Substitutions in a nanobody against a Myxococcota protein

The target is a twin-arginine translocation signal domain-containing protein from Myxococcota.

Target sequence: MLAEDPLDGPPVSRRRWLQTGAAILGALTGVGYAGSASAATRVVALGEVASKVRRDERWLERELKKALKAELARIELPKNARDHFVLSVSLTQLFTKQREGRDPKRGEAESTAVISAVLRKAKGGTLHAILRGKATAVDSHVDAREIELSALHGAVHSALRRVPDAIST

Starting nanobody, numbered sequentially along the chain: EVQLVESGGGLVQAGGSLRLSCAASGSIFDINLMGWYRQAPGKQRVVVASILSDGDTSYSNSVKGRFTISRDNAKNTVYLQMNSLKPEDTAVYYCWLFQFPNRRYWGQGTQVTVSS

This is the structural model for those sequences.
């Protein structure tokens, strides 16, 4: 049965995260770490989350926050860290190009998302690191918001994969 | 694994109405977007409508004003109320969802046939 169809049959259109491995993330999220991550000491807590673009579209901040929470729960962080951190994230760019109506068989959409993630020590608020995440998603014949969410997820992954190294001495 | 089960398709005369339902189950984490695509005979699968978790909706131009999408987040279920149906709405309708990290899932499809 076709309960899951990652290639969407013919004609072939392909979801890709430039700079990310989306299939890898999907394989890791369901099993071994969910309970562990929810019970773990919060070495990195999520602080302020905002969009600096398209601010009238409140869903952008909401979905960014959801992706950040999910990614932080997946990341292996030091369990006995001496410092705790607060991660504040801004969506700084979201550019989407869609060519609907030009060629129905080539209705390609492209979205690029950029986030800035600022790590500060929880005690004192000292700036510790600034991490930039960027991703571009390209697909055909898909919902415009789906492609934007895909880019946003990629940008989150791109930035947050560097958090463990950033908080290590 | 995620399973999507559609229901509510069938044969209806032009001008009539149908309501599609789709329930998601399995490894559900935090669904970003749910919606419906359709594929008419010999054509590509195209978006019909989508809905974010806060209820914000989007529709293709061909169905605006005639179709209404809604969702019940507690049941992980999405609905498509289709009114004023036309023969060109004849297609297999696929329920779909998108969730972190960049995972898209499809239902089996349910046939909607609109006779003139």
């Amino acid at each position: 049965m076709l309960a899951e169809d990652p290639l969407d049959g013919p004609p072939v259109s392909r979801r890709r995260w430039l700079q990310t491995g989306a299939a890898i993330l999907g394989a890791l999220t369901g099993v071994g770490y969910a309970g562990s991550a929810s019970a773990a000491t919060r070495v990195v807590a999520l602080g302020e989350v905002a969009s600096k673009v398209r601010r009238d579209e409140r869903w952008l901040e909401r979905e960014l926050k959801k992706a950040l929470k999910a990614e932080l729960a997946r990341i292996e962080l030091p369990k006995n860290a001496r410092d705790h951190f607060v991660l504040s994230v801004s969506l700084t760019q979201l550019f989407t190009k869609q060519r609907e109506g030009r060629d129905p068989k080539r209705g390609e959409a492209e979205s690029t998302a950029v986030i800035s993630a600022v790590l500060r020590k929880a005690k004192g608020g000292t700036l510790h690191a600034i991490l930039r995440g960027k991703a571009t998603a390209v697909d055909s014949h898909v919902d415009a918001r789906e492609i934007e969410l895909s880019a946003l997820h990629g940008a989150v992954h791109s930035a947050l994969r560097r958090v463990p190294d950033a908080i290590s001495t | 694994e995620v399973q999507l089960v559609e229901s509510g398709g069938g044969l209806v005369q032009a001008g009539g109405s149908l309501r599609l339902s789709c329930a998601a189950s399995g490894s559900i984490f935090d669904i970003n977007l749910m919606g419906w695509y359709r594929q008419a005979p010999g054509k590509q699968r195209v978006v019909v409508a989508s809905i974010l978790s806060d209820g914000d909706t989007s529709y293709s131009n061909s169905v605006k004003g005639r179709f209404t999408i809604s969702r019940d987040n507690a049941k992980n279920t999405v609905y498509l109320q289709m009114n004023s149906l036309k023969p060109e709405d004849t297609a297999v309708y696929y329920c779909w969802l998108f969730q972190f990290p960049n995972r898209r899932y499809w239902g089996q499809g349910t046939q909607v046939t609109v006779s003139s």

All structures and binding outcomes here are predictions from modeled interfaces, not measurements.

1. T57A, in the binder's CDR2, raises predicted affinity over the starting design. Threonine and alanine both only graze the target's R145, and binder S53 loses a hydrogen bond to target K66, so the contacts do not explain the gain. This mutant becomes the current lead.

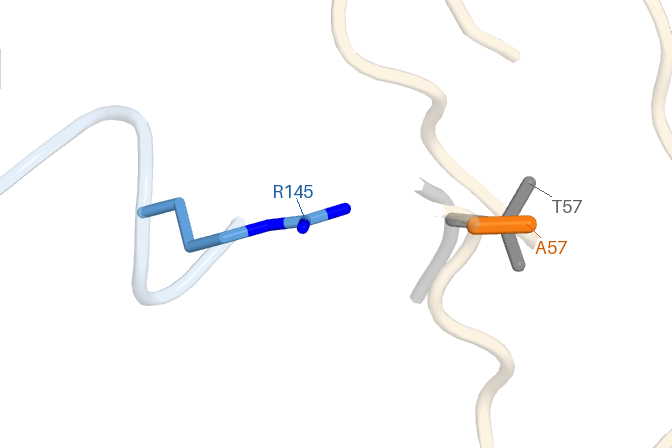
T57A is shown beside target R145, with the old side chain gray, the new one orange and target residues blue. Dashes in these pictures mark polar contacts in a single prediction; only those that persist from model to model count as bonds in the text.

2. With S50N in CDR2 and W96N and F100P in CDR3, predicted binding is stronger. Where serine hydrogen-bonds to target D143, asparagine bonds to both D143 and R145, as suits an amide that can donate and accept. N96 gives up nearly all of the tryptophan's contact with target D143 and E146. P100 keeps the phenylalanine's contact with target H153 but trades A67, A70, E71 and R74 for L149. The pose shifts: binder I31 settles against target K66 and H153, while binder D30 loses its salt bridge to K66. No single substitution can be credited, and all three pass into the current lead.

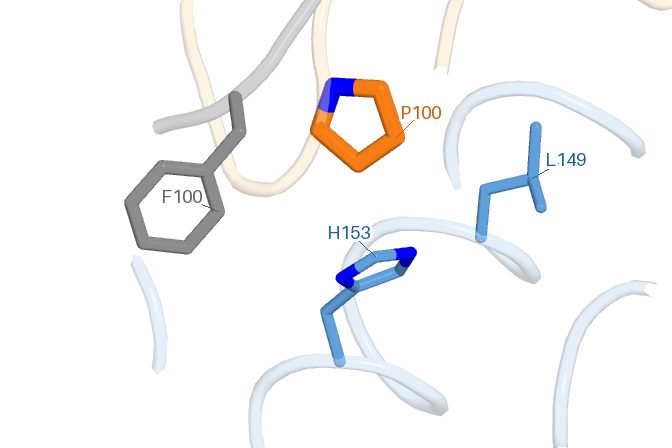
F100P is shown with target L149 and H153, the old binder laid onto the new pose.

3. P101I, in CDR3, is predicted to bind far worse. The proline's backbone hydrogen-bonds to target S150, whereas isoleucine makes no lasting contact. Both residues have a backbone carbonyl, so the likely difference is that the proline ring holds the loop in a shape that presents it. The lead keeps P101.

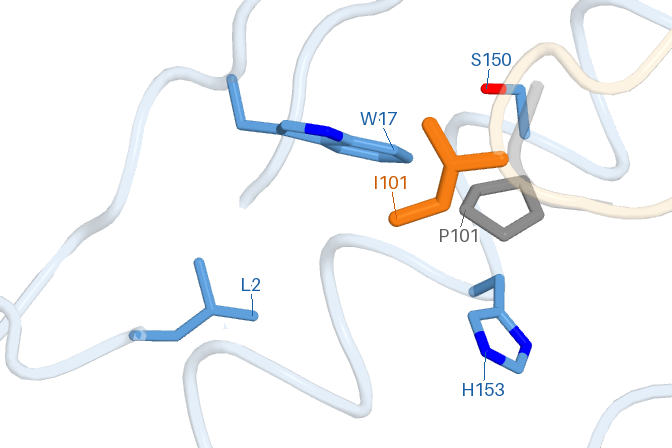
P101I is shown with target L2, W17, S150 and H153.

4. Predicted affinity falls sharply with N50V and L52Q, both in CDR2. In the current lead, N50 bonds to target D143 and R145, and L52 rests against target W59, E63 and R145. The mutant has no reliable pose. Valine cannot make side-chain hydrogen bonds and glutamine is a polar substitute for leucine, so either could be responsible. Neither is kept.

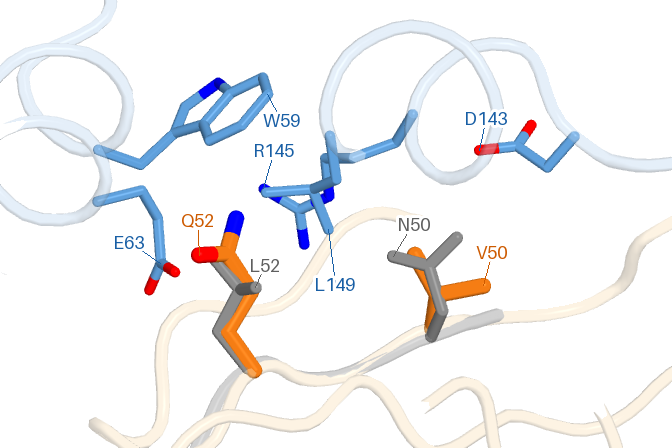
L52Q and N50V are laid onto the earlier design's pose, with target W59, E63, D143, R145 and L149.

5. Combining I31F and L33I in CDR1 with S58D in CDR2 makes predicted binding much weaker. In the lead, I31 lies against target K66 and H153, L33 covers target E146 and L149, and S58 only brushes target R145. No dependable pose emerges, so the effects of added bulk, altered branching and new charge cannot be separated. The lead stands.

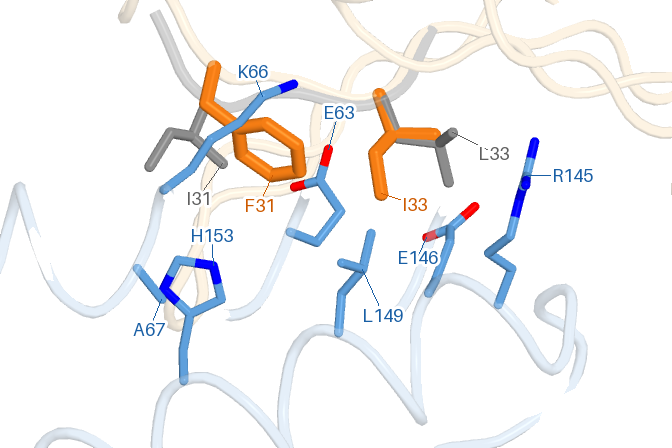
I31F and L33I are laid onto the earlier design's pose, with target E63, K66, A67, R145, E146, L149 and H153.

6. N50Q, in CDR2, lowers predicted affinity greatly. Glutamine keeps the hydrogen bond to target D143 but loses the one to R145. As the pose shifts, the binder's framework residue Y37 also loses its bond to the D143 backbone. The amide is the same but sits one methylene farther out, which suggests that reach matters here. N50 stays.

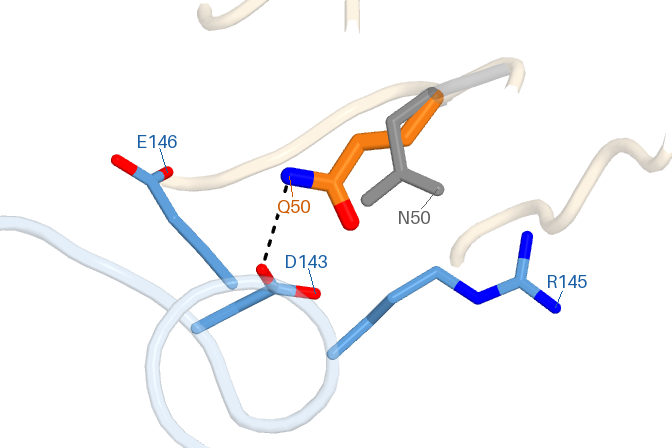
N50Q is shown with target D143, R145 and E146, the old binder laid onto the new pose.

7. The CDR1 pair F29S and I31S is predicted to bind better. Position 29 has no steady target contact before or after. Isoleucine 31 only packs against target K66 and H153, while serine keeps the K66 contact and hydrogen-bonds to target E63 and H153. The pose shifts, and binder D30 gains a backbone bond to K66. Binder D54 leaves the like-charged E63, loses a salt bridge to K66 and packs against target R62. A small hydroxyl plausibly suits this polar patch, although F29S may contribute through loop shape. Both substitutions enter the current lead.

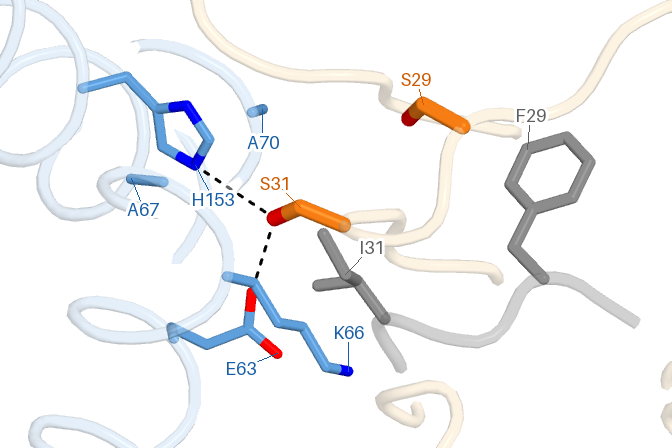
I31S and F29S are shown with target E63, K66, A67, A70 and H153.

8. With P100Q in CDR3, predicted binding is far weaker. Glutamine still touches target H153 and bonds to the backbone of target A67, but it gives up the proline's contact with L149. In the shifted pose, binder N102 gains contacts with target W17 and S150, while the backbone bonds from binder P101 to S150 and binder D30 to K66 disappear. The proline probably helps position its neighbors, and it is retained.

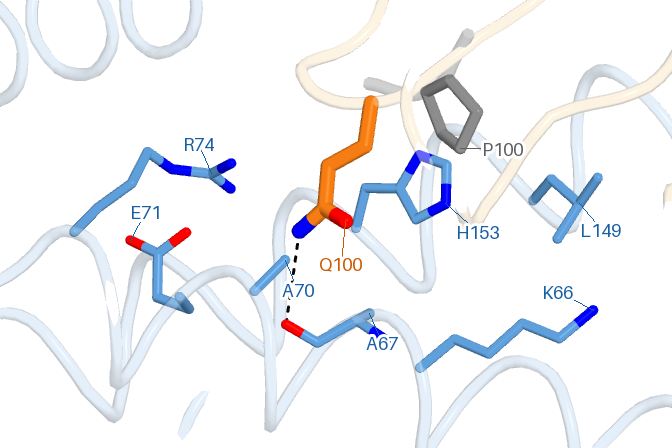
P100Q is shown with target K66, A67, A70, E71, R74, L149 and H153.

9. A57E in CDR2 with P101Q in CDR3 causes a large fall in predicted affinity. Glutamate, like alanine, scarcely reaches target R145 and forms no salt bridge. Q101 loses the backbone bond to target S150, and the pose shifts, pulling binder S31, L33 and L52 off target K66, L149 and E63, respectively. The result echoes P101I, though A57E may share the responsibility. Both are dropped.

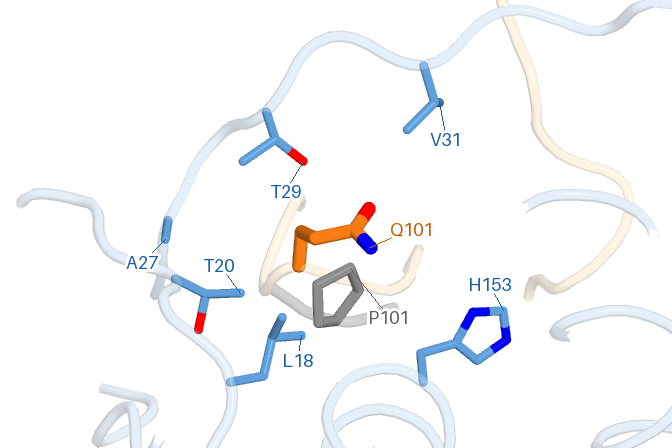
P101Q is shown with target L18, T20, A27, T29, V31 and H153, the old binder laid onto the new pose.

10. D56I, in CDR2, is predicted to bind worse. Isoleucine preserves the aspartate's packing against target W59 and its backbone bond to target R145, but cannot form the salt bridge to R145. The pose shifts: binder N50 gains contacts, while binder L33 leaves target R145 and L149 and binder Y37 loses its bond to target D143. The negative charge appears to matter, and the lead keeps D56.

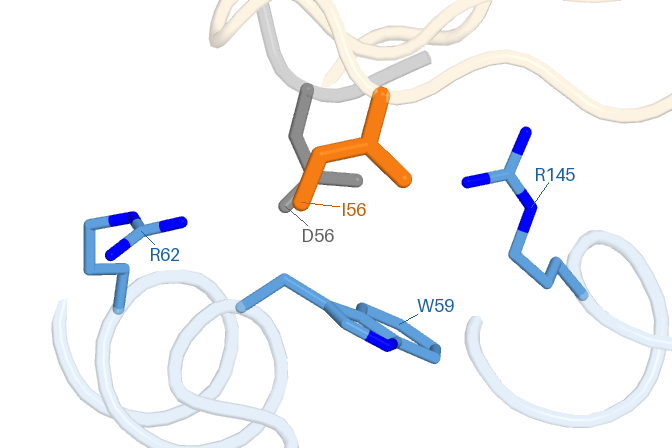
D56I is shown with target W59, R62 and R145.

11. Predicted binding is much weaker with D56S in CDR2 and N96W in CDR3. Serine removes the charge that pairs with target R145, and the starting tryptophan returns where asparagine hardly touches target E146. The mutant has no trustworthy pose. Losing the salt bridge may be part of the cause, as with D56I, but the tryptophan's share is unknown. The lead is unchanged.

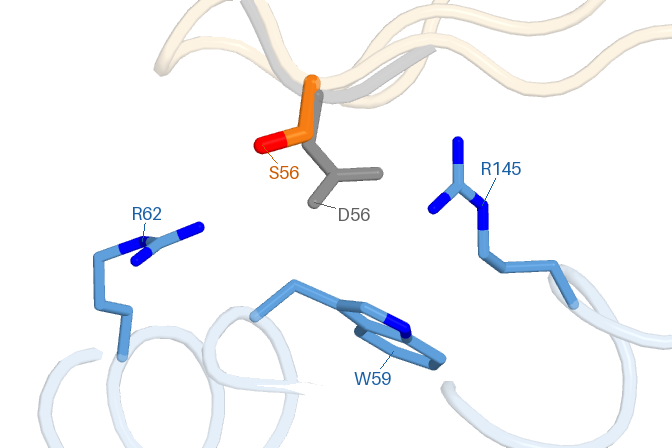
D56S is laid onto the earlier design's pose, with target W59, R62 and R145.

12. N50R and D56V in CDR2, together with F98H in CDR3, send predicted affinity steeply down. No reliable pose is found, so any explanation rests on the lead's contacts. Arginine would bring a long, positive side chain near target R145, valine removes the salt bridge to that residue, and histidine is more polar than the phenyl ring lying against target E146 and L149. Any could contribute, and none is kept.

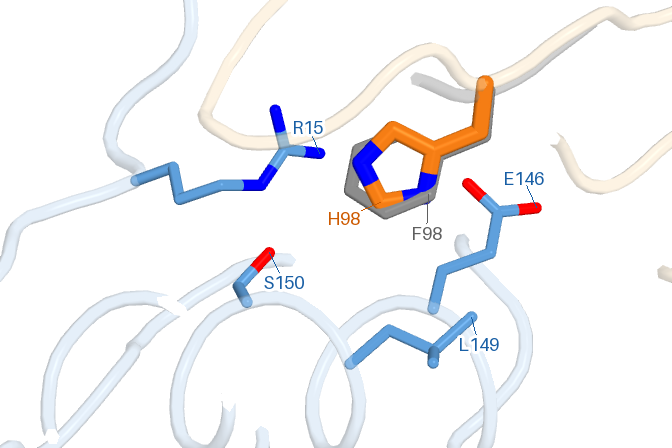
F98H is laid onto the earlier design's pose, with target R15, E146, L149 and S150.

13. F98T, in CDR3, is predicted to bind much worse. Threonine still touches target E146 and adds a hydrogen bond to it, but no longer reaches L149. The pose shifts, and binder L33 and P100 lose L149 too, although binder N102 picks up target R15 and S150. The phenyl ring seems to organize a hydrophobic cluster that the new contacts cannot replace. F98 stays.

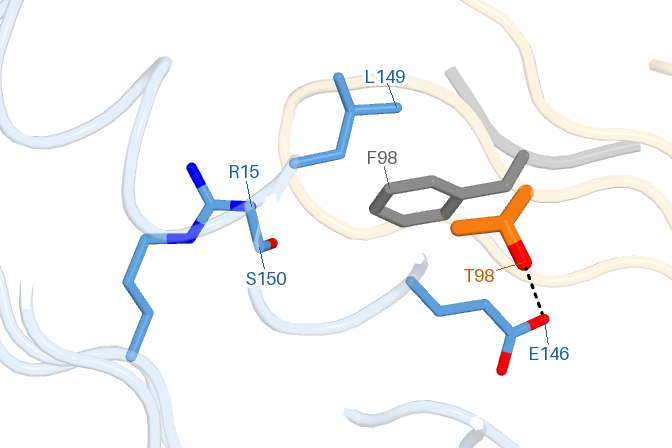
F98T is shown with target R15, E146, L149 and S150.

14. D54S, in CDR2, makes predicted binding far weaker. The aspartate packs against target R62 and forms a salt bridge with it, while the serine mutant yields no dependable pose. Since this is the only substitution, the charge pair is likely an important anchor. The lead retains D54.

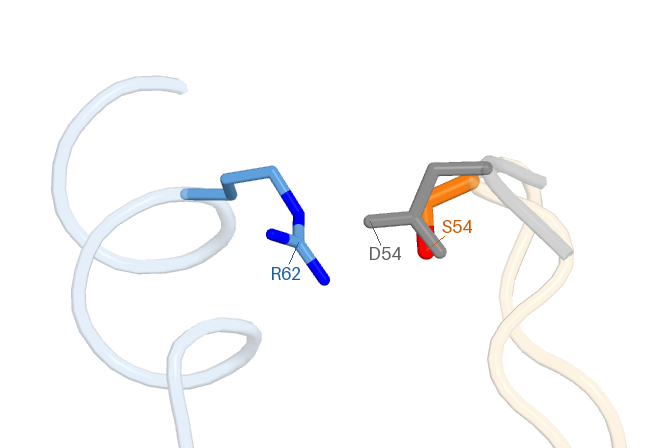
D54S is laid onto the earlier design's pose, with target R62.

15. Predicted affinity falls a long way with N96L, F98Y and R104H, all in CDR3. In the lead, N96 grazes target E146, F98 covers E146 and L149, and R104 touches target V142 and forms salt bridges with D139 and E146. In the shifted pose, none of the replacements holds a steady contact. A short, mostly neutral histidine is a poor stand-in for arginine between two acids, but its effect is not isolated. All three are discarded.

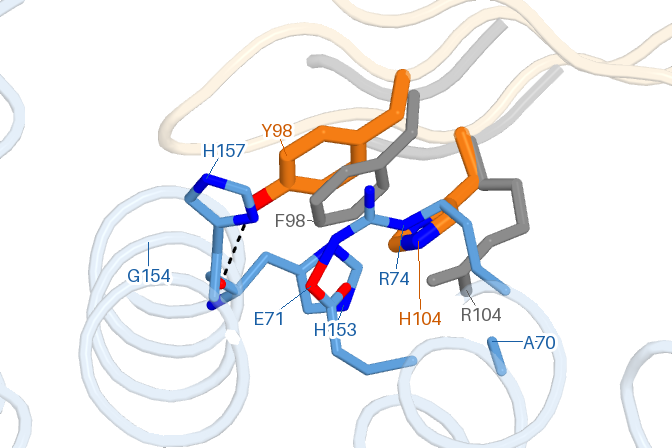
R104H and F98Y are shown with target A70, E71, R74, H153, G154 and H157, the old binder laid onto the new pose.

16. The mutant with S31D in CDR1 and I51N in CDR2 is predicted to bind far worse. Aspartate stays against target K66 but loses the serine's bonds to target E63 and H153, perhaps because E63 repels it. N51 loses the isoleucine's faint contact with target R145. The pose shifts, binder L33 and N50 also lose R145, and binder D30 loses its bond to K66. Either substitution could be the cause, and neither is adopted.

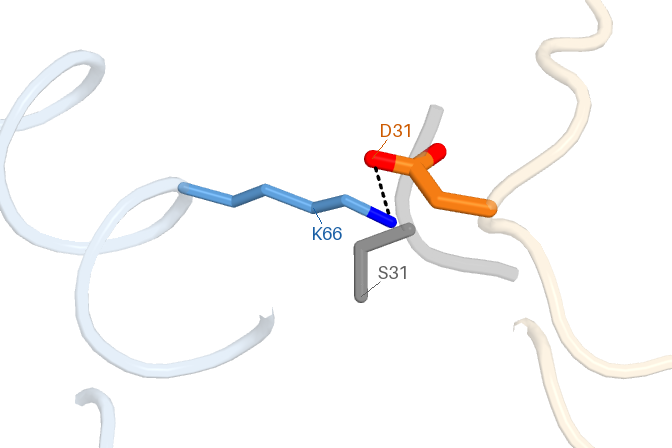
S31D is shown with target K66, the old binder laid onto the new pose.

The best design is mutant 7, which carries F29S, I31S, S50N, T57A, W96N and F100P. It is predicted to bind far better than the starting nanobody, and its modeled interface is confident.

Final sequence: EVQLVESGGGLVQAGGSLRLSCAASGSISDSNLMGWYRQAPGKQRVVVANILSDGDASYSNSVKGRFTISRDNAKNTVYLQMNSLKPEDTAVYYCNLFQPPNRRYWGQGTQVTVSS

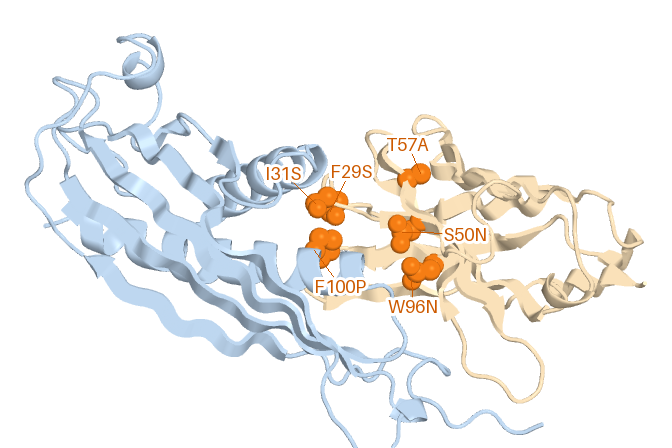
The final complex is shown with the target pale blue, the binder pale orange and the side chains that differ from the start as orange spheres.

Against this target, the predictions favor charge pairing around a small hydrophobic cluster. Binder aspartates at 54 and 56 meet target R62 and R145, and an asparagine at 50 spans target D143 and R145. Phenylalanine at 98 joins binder L33 and P100 around target L149, and prolines at 100 and 101 appear to shape CDR3 against target S150 and H153. Single substitutions support positions 50, 54, 56, 98, 100 and 101.

With less direct evidence, the predictions also favor serine at binder position 31 beside target E63 and H153, leucine at 52 against target W59, and arginine at 104 between target D139 and E146. The binder's framework residues Y37, Q44 and V47 contact the target loop from H141 to D143, but are never varied. The models argue against neutralizing the aspartates at 54 and 56, lengthening the amide at 50, replacing either CDR3 proline, or trading hydrophobic contact with target L149 for an extra hydrogen bond.